Researcher: The target is a cyclic nucleotide-binding domain-containing protein from Andreprevotia, possibly a single domain of it: MLSDALLHRLRNGVALLHDFSDDDVREFVGHCSAQNRSAGERIIAEGEHGRAMYIVLAGTLRVLNTAVYPPVQLAELAAGDTFGELALLDFGARSACVDTLTEVRLLEFDRSQLVRIPLLQTKLYHNLALMLAERLRETNALVGMLAAGTRGGGMHASQTDAQAKRQMLNRH

The starting design is a 78-residue minibinder: SSEMRRYKEEVIEELRAYYEEYRDDFEEVMGEEQIEGLAAGLFLALETTDDEYFDAAAQVFLLVFNRLRAEYLRRAAQ

This is the structural model for those sequences.
Amino acid sequence: MLSDALLHRLRNGVALLHDFSDDDVREFVGHCSAQNRSAGERIIAEGEHGRAMYIVLAGTLRVLNTAVYPPVQLAELAAGDTFGELALLDFGARSACVDTLTEVRLLEFDRSQLVRIPLLQTKLYHNLALMLAERLRETNALVGMLAAGTRGGGMHASQTDAQAKRQMLNRH
Amino acid sequence: SSEMRRYKEEVIEELRAYYEEYRDDFEEVMGEEQIEGLAAGLFLALETTDDEYFDAAAQVFLLVFNRLRAEYLRRAAQ
């Protein structure tokens, strides 16, 4: 099923799969569902609770913020890009819509499959953490969204307030 | 530098203490094997990331585990 050319593209072109061996990629892809989708299809709806992430194999998609008028395009996705990966962290509601612009081919990975790849989980979460850290440093919008969610919650205020305060003081 | 290394070690120690304090809660939400993989991956990121990304990696850690605690508390309130 997985050609050497596709294997090479996944290993070298997909940040989530950084430092995966050929066998690691084969195992991960073995738990994905390959999908073809038409142009103009909504793959992810803002506000829904999704459990899957996707890797784009072919075609293009757009990421759209529909909470504002007129809707704002946040990004365009192409082969090698991933989307929906926050589902792996159980970050419930989707923060944007993802729509196809062309016919696309996708790999879909449902969070429920994590239990079937226990030896790969550390690598996946390590890579995901680095991807998110890079995004956080590059855009205050992501920081504002994620931090507001945690700071506004009563649980955060009661349990991590002292830790956050000390961490901020130690960042000189 | 030694100042940055000490800072990073102190932050990681605090985050590990936080994780261990609520480990059972996290396991209830996500399952023991998945929580172990998640924690290992996030601590590896903190331990190996370049200095310029360290604070962001620590913030990712807090956002992830604060979210899991919120889910645990939501379930416990039902």
């Amino acid at each position: 099923m997985l050609s050497d050319a596709l294997l090479h593209r996944l290993r070298n072109g997909v940040a989530l799969l950084h430092d995966f061996s050929d066998d690691d990629v084969r195992e991960f892809v073995g738990h994905c569902s390959a999908q073809n989708r038409s142009a103009g299809e909504r793959i992810i709806a803002e506000g829904e609770h999704g459990r899957a992430m996707y890797i784009v194999l072919a075609g293009t998609l757009r990421v759209l913020n529909t909470a504002v008028y007129p809707p704002v395009q946040l990004a365009e996705l192409a082969a090698g890009d991933t989307f929906g990966e926050l589902a792996l962290l159980d970050f419930g509601a989707r923060s944007a819509c993802v729509d196809t612009l062309t016919e696309v081919r996708l790999l879909e990975f449902d969070r429920s499959q994590l239990v079937r790849i226990p030896l790969l989980q550390t690598k996946l979460y390590h890579n995901l953490a680095l991807m998110l850290a890079e995004r956080l440093r590059e855009t205050n919008a992501l920081v504002g969204m994620l931090a507001a969610g945690t700071r506004g919650g009563g649980m955060h205020a009661s349990q991590t307030d002292a830790q956050a305060k000390r961490q901020m003081l130690n960042r000189h | 530098s030694s100042e940055m290394r000490r800072y990073k070690e102190e932050v990681i120690e605090e985050l590990r203490a936080y994780y261990e304090e609520y480990r059972d809660d996290f396991e209830e939400v996500m399952g023991e094997e998945q929580i172990e993989g998640l924690a290992a991956g996030l601590f590896l990121a903190l331990e190996t990331t370049d200095d310029e990304y360290f604070d962001a990696a620590a913030q990712v850690f807090l956002l992830v585990f604060n979210r899991l605690r919120a889910e645990y508390l939501r379930r416990a309130a039902q």

Where do they meet?

Modeller: Binder helix 2 lies against target Tyr125, His126, Ala129 and Leu130. Helix 3 follows that target helix to Arg137 and also covers target Leu89 and Phe91. All structures and binding effects here are computed rather than measured. Each variant mutates the best binder so far, called the reference.

Researcher: What is the verdict on Gly37Phe with Tyr53Asp?

Modeller: Strongly beneficial, by prediction, and this becomes the reference. In helix 2, glycine offers little contact, whereas phenylalanine rests against target Pro118, Gln121 and Tyr125. In helix 3, aspartate turns packing against target Arg137 into a salt bridge. Both plausibly help, but they arrive together and the pose shifts, so neither gets sole credit.

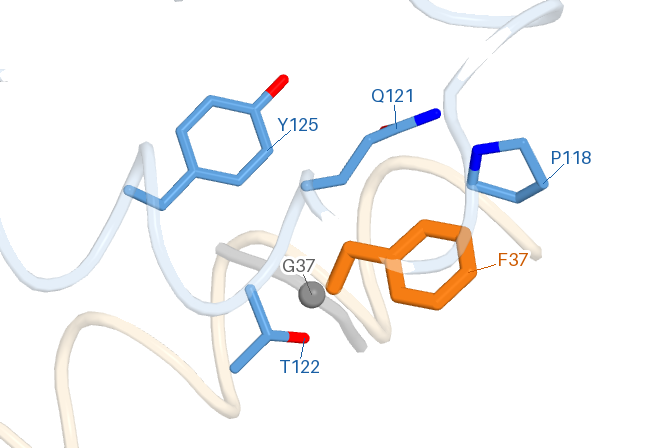
Gly37Phe beside target Pro118, Gln121, Thr122 and Tyr125, with the old residue gray, the new orange and the target blue. Only one of the repeated predictions is pictured each time, with dashes for its possible hydrogen bonds; the description keeps to bonds found in a majority of the models.

Researcher: Does binding survive Ala57Val intact?

Modeller: Yes, predicted binding improves, and Val57 joins the reference. This helix 3 alanine grazes target Ala133; valine also grazes Leu130, which binder Ala45 stops contacting. Valine may fill a small hydrophobic gap, though such light contacts hardly explain the gain.

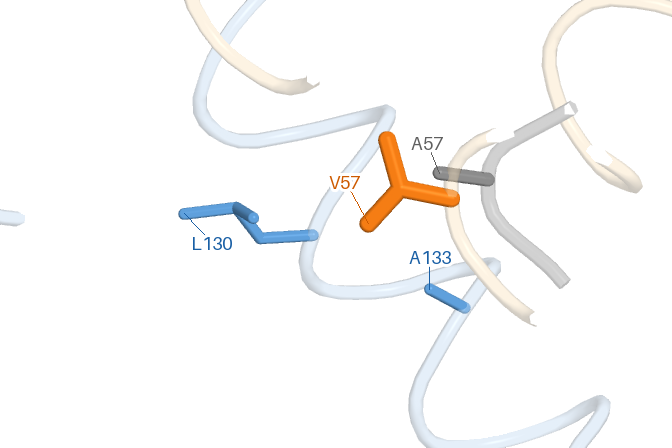
Ala57Val beside target Leu130 and Ala133.

Researcher: Does Phe37Tyr disrupt association with the target?

Modeller: No, modelled association is about the same, and the reference stays. Both rings meet target Pro118, Gln121 and Tyr125, suggesting the hydroxyl adds little. Binder Met30 loses target Leu89 without evident cost.

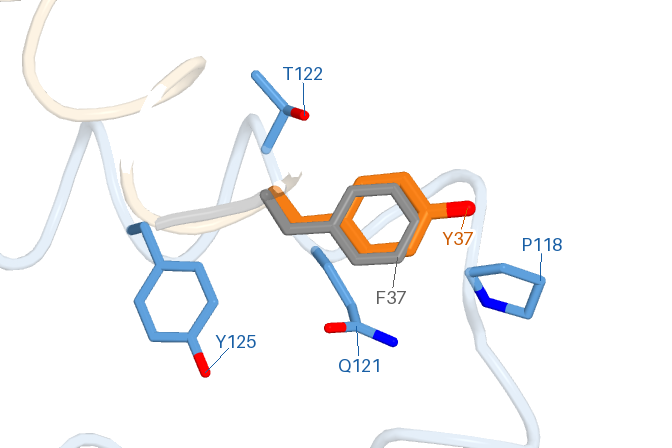
Phe37Tyr beside target Pro118, Gln121, Thr122 and Tyr125.

Researcher: Does Tyr18Asp with Asp55Leu raise, lower or preserve binding?

Modeller: It lowers predicted binding. Neither original residue steadily contacts the target, nor does the new leucine, and Asp18 only brushes target Met168. The contacts leave this loss unexplained.

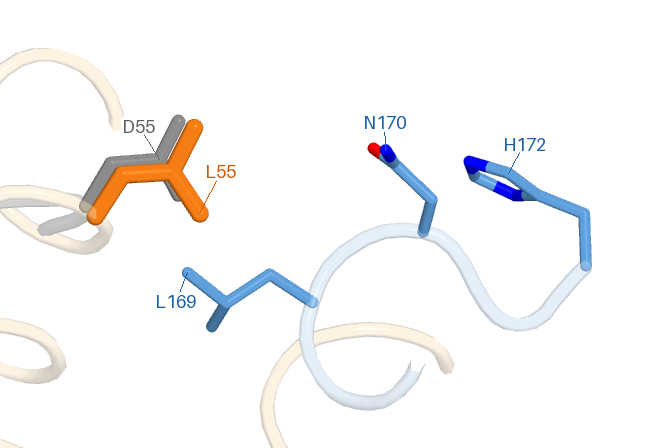
Asp55Leu with target Leu169, Asn170 and His172.

Researcher: Do Phe37Met, Leu38Ile and Ala56Glu cost us anything?

Modeller: Yes, a large loss of binding is predicted, with a shifted pose. Methionine keeps target Gln121 but loses Pro118 and Tyr125, while isoleucine keeps Tyr125 but loses Leu89. Glutamate retains alanine's contacts with target Ala133 and Arg137. Thinner hydrophobic packing along helix 2 is a likely cause, though no mutation is isolated.

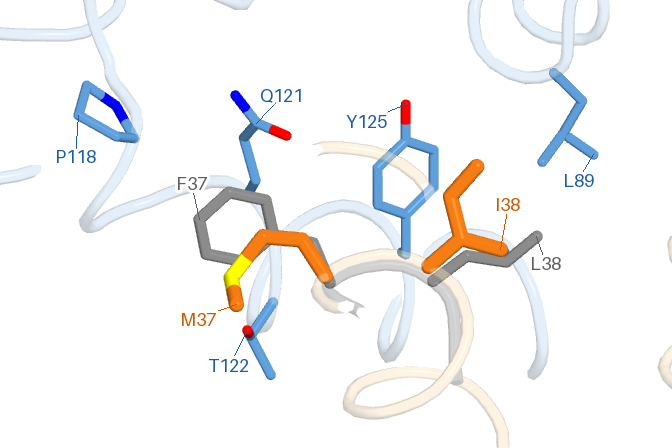
Phe37Met and Leu38Ile with target Leu89, Pro118, Gln121 and Tyr125.

Researcher: Where does Gln59Asp land relative to the reference?

Modeller: Below it in predicted binding. The helix 3 glutamine leans on target Leu136 and hydrogen-bonds to Asn140. Aspartate keeps Leu136 but trades that bond for a salt bridge with target Lys165, while binder Leu63 gains target Leu146. The longer, neutral amide apparently suits this spot better.

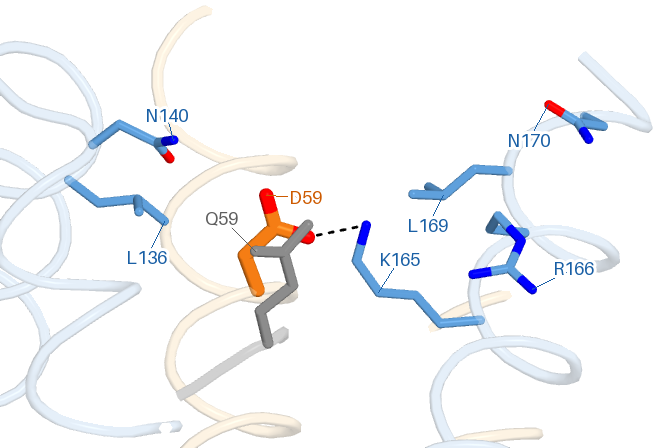
Gln59Asp with target Leu136, Asn140 and Lys165.

Researcher: And the verdict on Tyr7Arg with Phe37Gly?

Modeller: Detrimental, as modelled. Binder position 7 has no steady target contact either way. Glycine gives up the ring's packing and only skims target Gln121, Thr122 and Tyr125, making it the likelier cause.

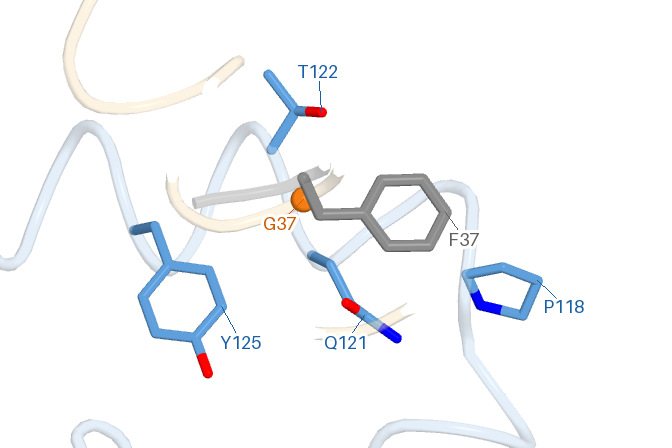
Phe37Gly beside target Pro118, Gln121, Thr122 and Tyr125.

Researcher: Does binding come through Ala40Ile, Asp53Glu and Leu63Phe intact?

Modeller: No, it is predicted to weaken. Isoleucine still meets target Thr122, glutamate keeps the salt bridge to Arg137, and phenylalanine newly reaches Leu86. Binder Leu42 also gains target Tyr125. The contacts do not explain the decline, so added contact alone is a poor guide.

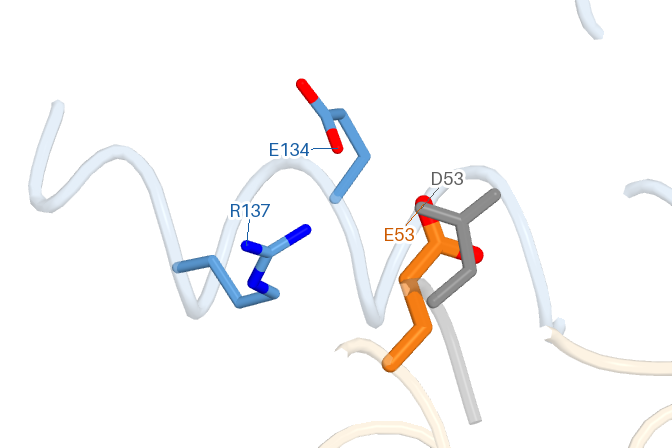
Asp53Glu beside target Glu134 and Arg137.

Researcher: Does Leu38Ile with Gln59Asn disrupt association?

Modeller: Yes, computed association is weaker. Isoleucine here keeps both target Leu89 and Tyr125. The shorter asparagine loses the hydrogen bond to target Asn140 and scarcely reaches Leu136, although binder Glu14 gains target Met168. Reach at position 59 may matter, as with aspartate, but isoleucine could contribute too.

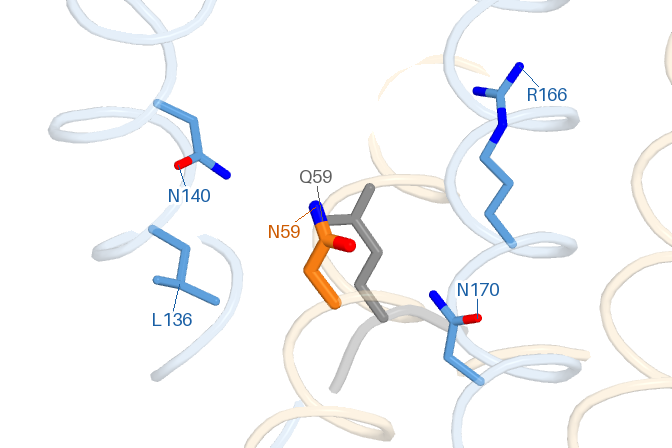
Gln59Asn with target Leu136 and Asn140.

Researcher: Do Val11Ile, Phe37Gly and Leu44Ser raise, lower or preserve binding?

Modeller: They lower it sharply in the prediction. Binder position 11 loses target Leu169, position 44 loses target His126, and glycine merely brushes target Thr122. The pose shifts, moving binder Leu38 from target Leu89 and Tyr125 to Gln121 and Thr122. Removing two large helix 2 side chains probably unseats that helix.

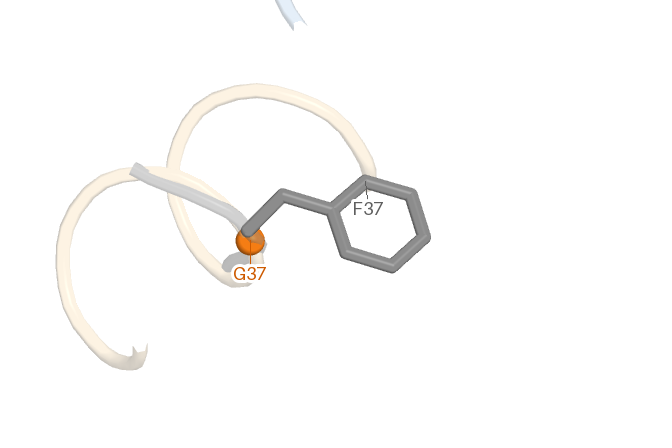
Phe37Gly, with the old binder laid onto the new pose and no target residue close enough to draw.

Researcher: Is there any cost to Met4Gln with Gly41His?

Modeller: Yes, predicted binding falls steeply, and the binder cannot be placed reliably. In the reference, binder Met4 has no steady target contact, while Gly41 lies close to target Thr122, Tyr125 and His126. Histidine may not fit between the helices, though that is only an inference.

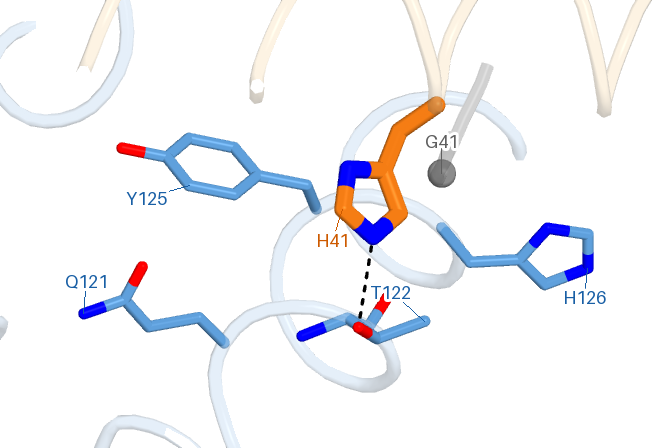
Gly41His with target Gln121, Thr122, Tyr125 and His126.

Researcher: Where does Leu42Ala with Leu44Ile land?

Modeller: Far below the reference, as computed. Alanine loses leucine's contact with target Ala129, and isoleucine leaves target His126 for a glancing touch on Thr122. The pose shifts, suggesting that one or both leucines help seat helix 2.

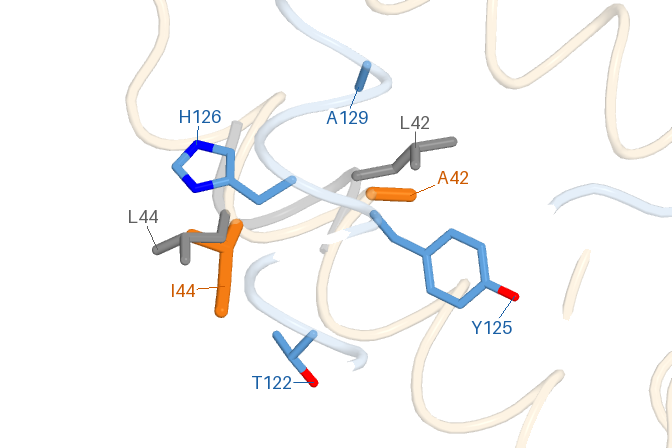
Leu42Ala and Leu44Ile with target Thr122, Tyr125, His126 and Ala129.

Researcher: What is the verdict on Glu52Leu?

Modeller: Detrimental to predicted binding. Both side chains only graze target Arg137 from helix 3, so packing offers no explanation. Losing a negative charge near that arginine may be responsible.

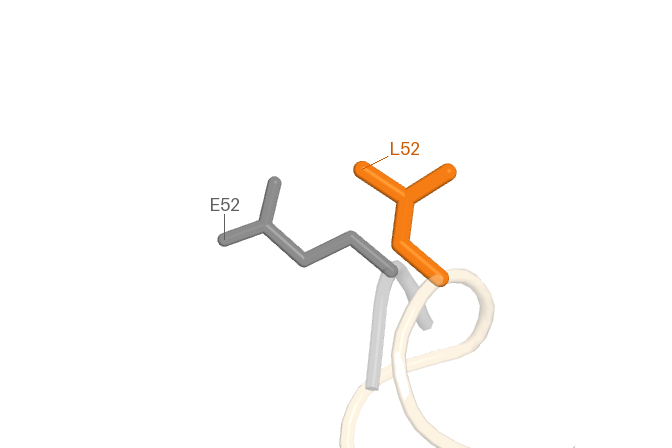
Glu52Leu, with no target residue close enough to draw.

Researcher: Does binding survive Leu68Phe?

Modeller: Yes, it is modelled as essentially intact, and the reference stays. The helix 3 phenylalanine meets target Phe91 more fully than leucine does, while binder Ala40 loses its packing with target Thr122. The extra aromatic contact brings no clear benefit.

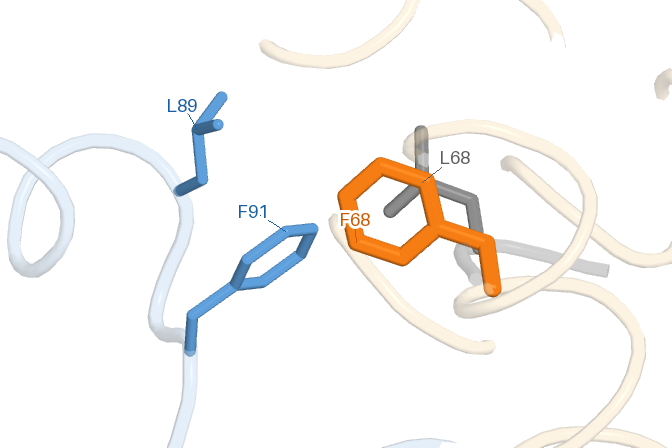
Leu68Phe beside target Leu89 and Phe91.

Researcher: Do Glu10Ala, Val11Thr and Gln34Tyr disrupt association?

Modeller: No, predicted association is promoted, and all three enter the reference. In the binder's loop, glutamine makes only light contacts, whereas tyrosine settles against target Leu114 and Val115; binder Glu33 also gains Val115. Position 10 has no steady target contact, and threonine loses target Leu169. Covering the hydrophobic patch with a ring is the likeliest benefit, though no variant isolates it.

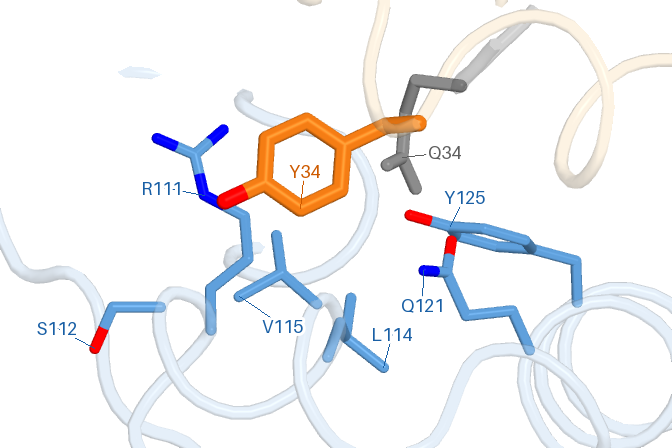
Gln34Tyr with target Leu114, Val115, Gln121 and Tyr125.

Researcher: Do Glu14Arg, Met30Arg and Ala40Glu raise, lower or preserve binding?

Modeller: They lower computed binding. Binder Arg14 forms a salt bridge with target Asp161, and Glu40 hydrogen-bonds to target Thr122. Position 30, in helix 1, trades target Leu89 and Tyr125 for a salt bridge with Asp90, near the like charge of target Arg111. The pose shifts, and the new polar contacts seemingly cannot repay the lost packing and possible repulsion.

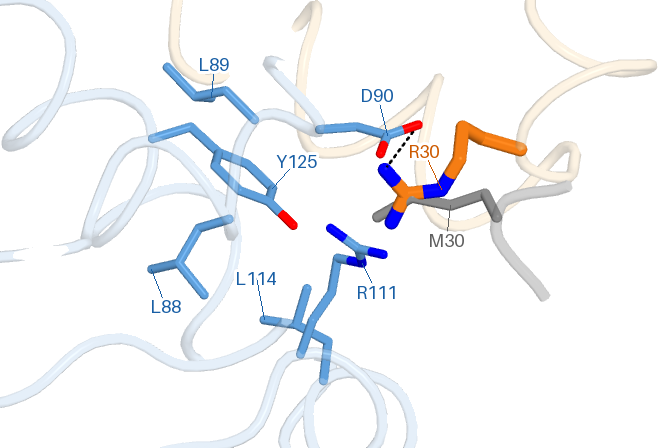
Met30Arg with target Leu89, Asp90, Arg111 and Tyr125.

Researcher: Does Met30Arg alone cost us anything?

Modeller: Yes, much of the predicted binding is lost. Methionine's contacts with target Leu89 and Tyr125 vanish, and arginine finds no steady partner. The pose shifts, and binder Tyr34 leaves target Leu114 and Val115. This hydrophobic spot appears to suit a charge poorly, and the previous variant's other mutations may soften the damage.

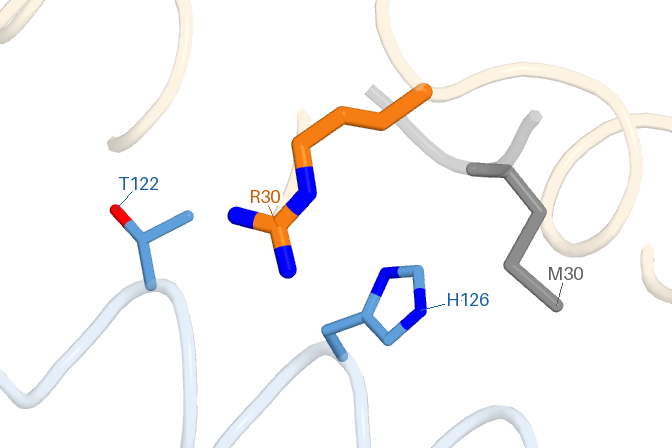
Met30Arg with target Thr122 and His126, the old binder laid onto the new pose.

Researcher: Which design is best overall?

Modeller: The one carrying Glu10Ala, Val11Thr, Gln34Tyr, Gly37Phe, Tyr53Asp and Ala57Val. It is predicted to bind far better than the start, with a confidently modelled interface.

Its sequence is: SSEMRRYKEATIEELRAYYEEYRDDFEEVMGEEYIEFLAAGLFLALETTDDEDFDAVAQVFLLVFNRLRAEYLRRAAQ

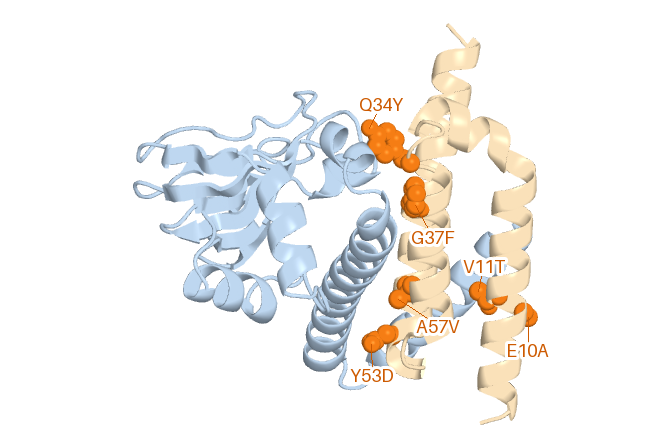
The final complex, with the target pale blue, the binder pale orange and side chains that differ from the start as orange spheres.

Researcher: What does this target want from a binder?

Modeller: The predictions favor hydrophobic cover around target Tyr125, supplied by binder Met30, Leu38 and an aromatic ring at 37, either phenylalanine or tyrosine. Binder Tyr34 extends that cover to target Leu114 and Val115, while Leu42 and Leu44 meet target Ala129 and His126, respectively.

On binder helix 3, they favor Glu52 and Asp53 near target Arg137, valine at 57, and Gln59 reaching target Leu136. Binder Val60, Val64 and Arg67 also line the interface, though no variant tests them.

They disfavor arginine at binder position 30, leucine at 52 and a shorter side chain at 59. Judging from combined mutations, they also disfavor losing the ring at 37, adding bulk at 41 and replacing the helix 2 leucines. New salt bridges are not expected to pay when they displace existing packing or a hydrogen bond.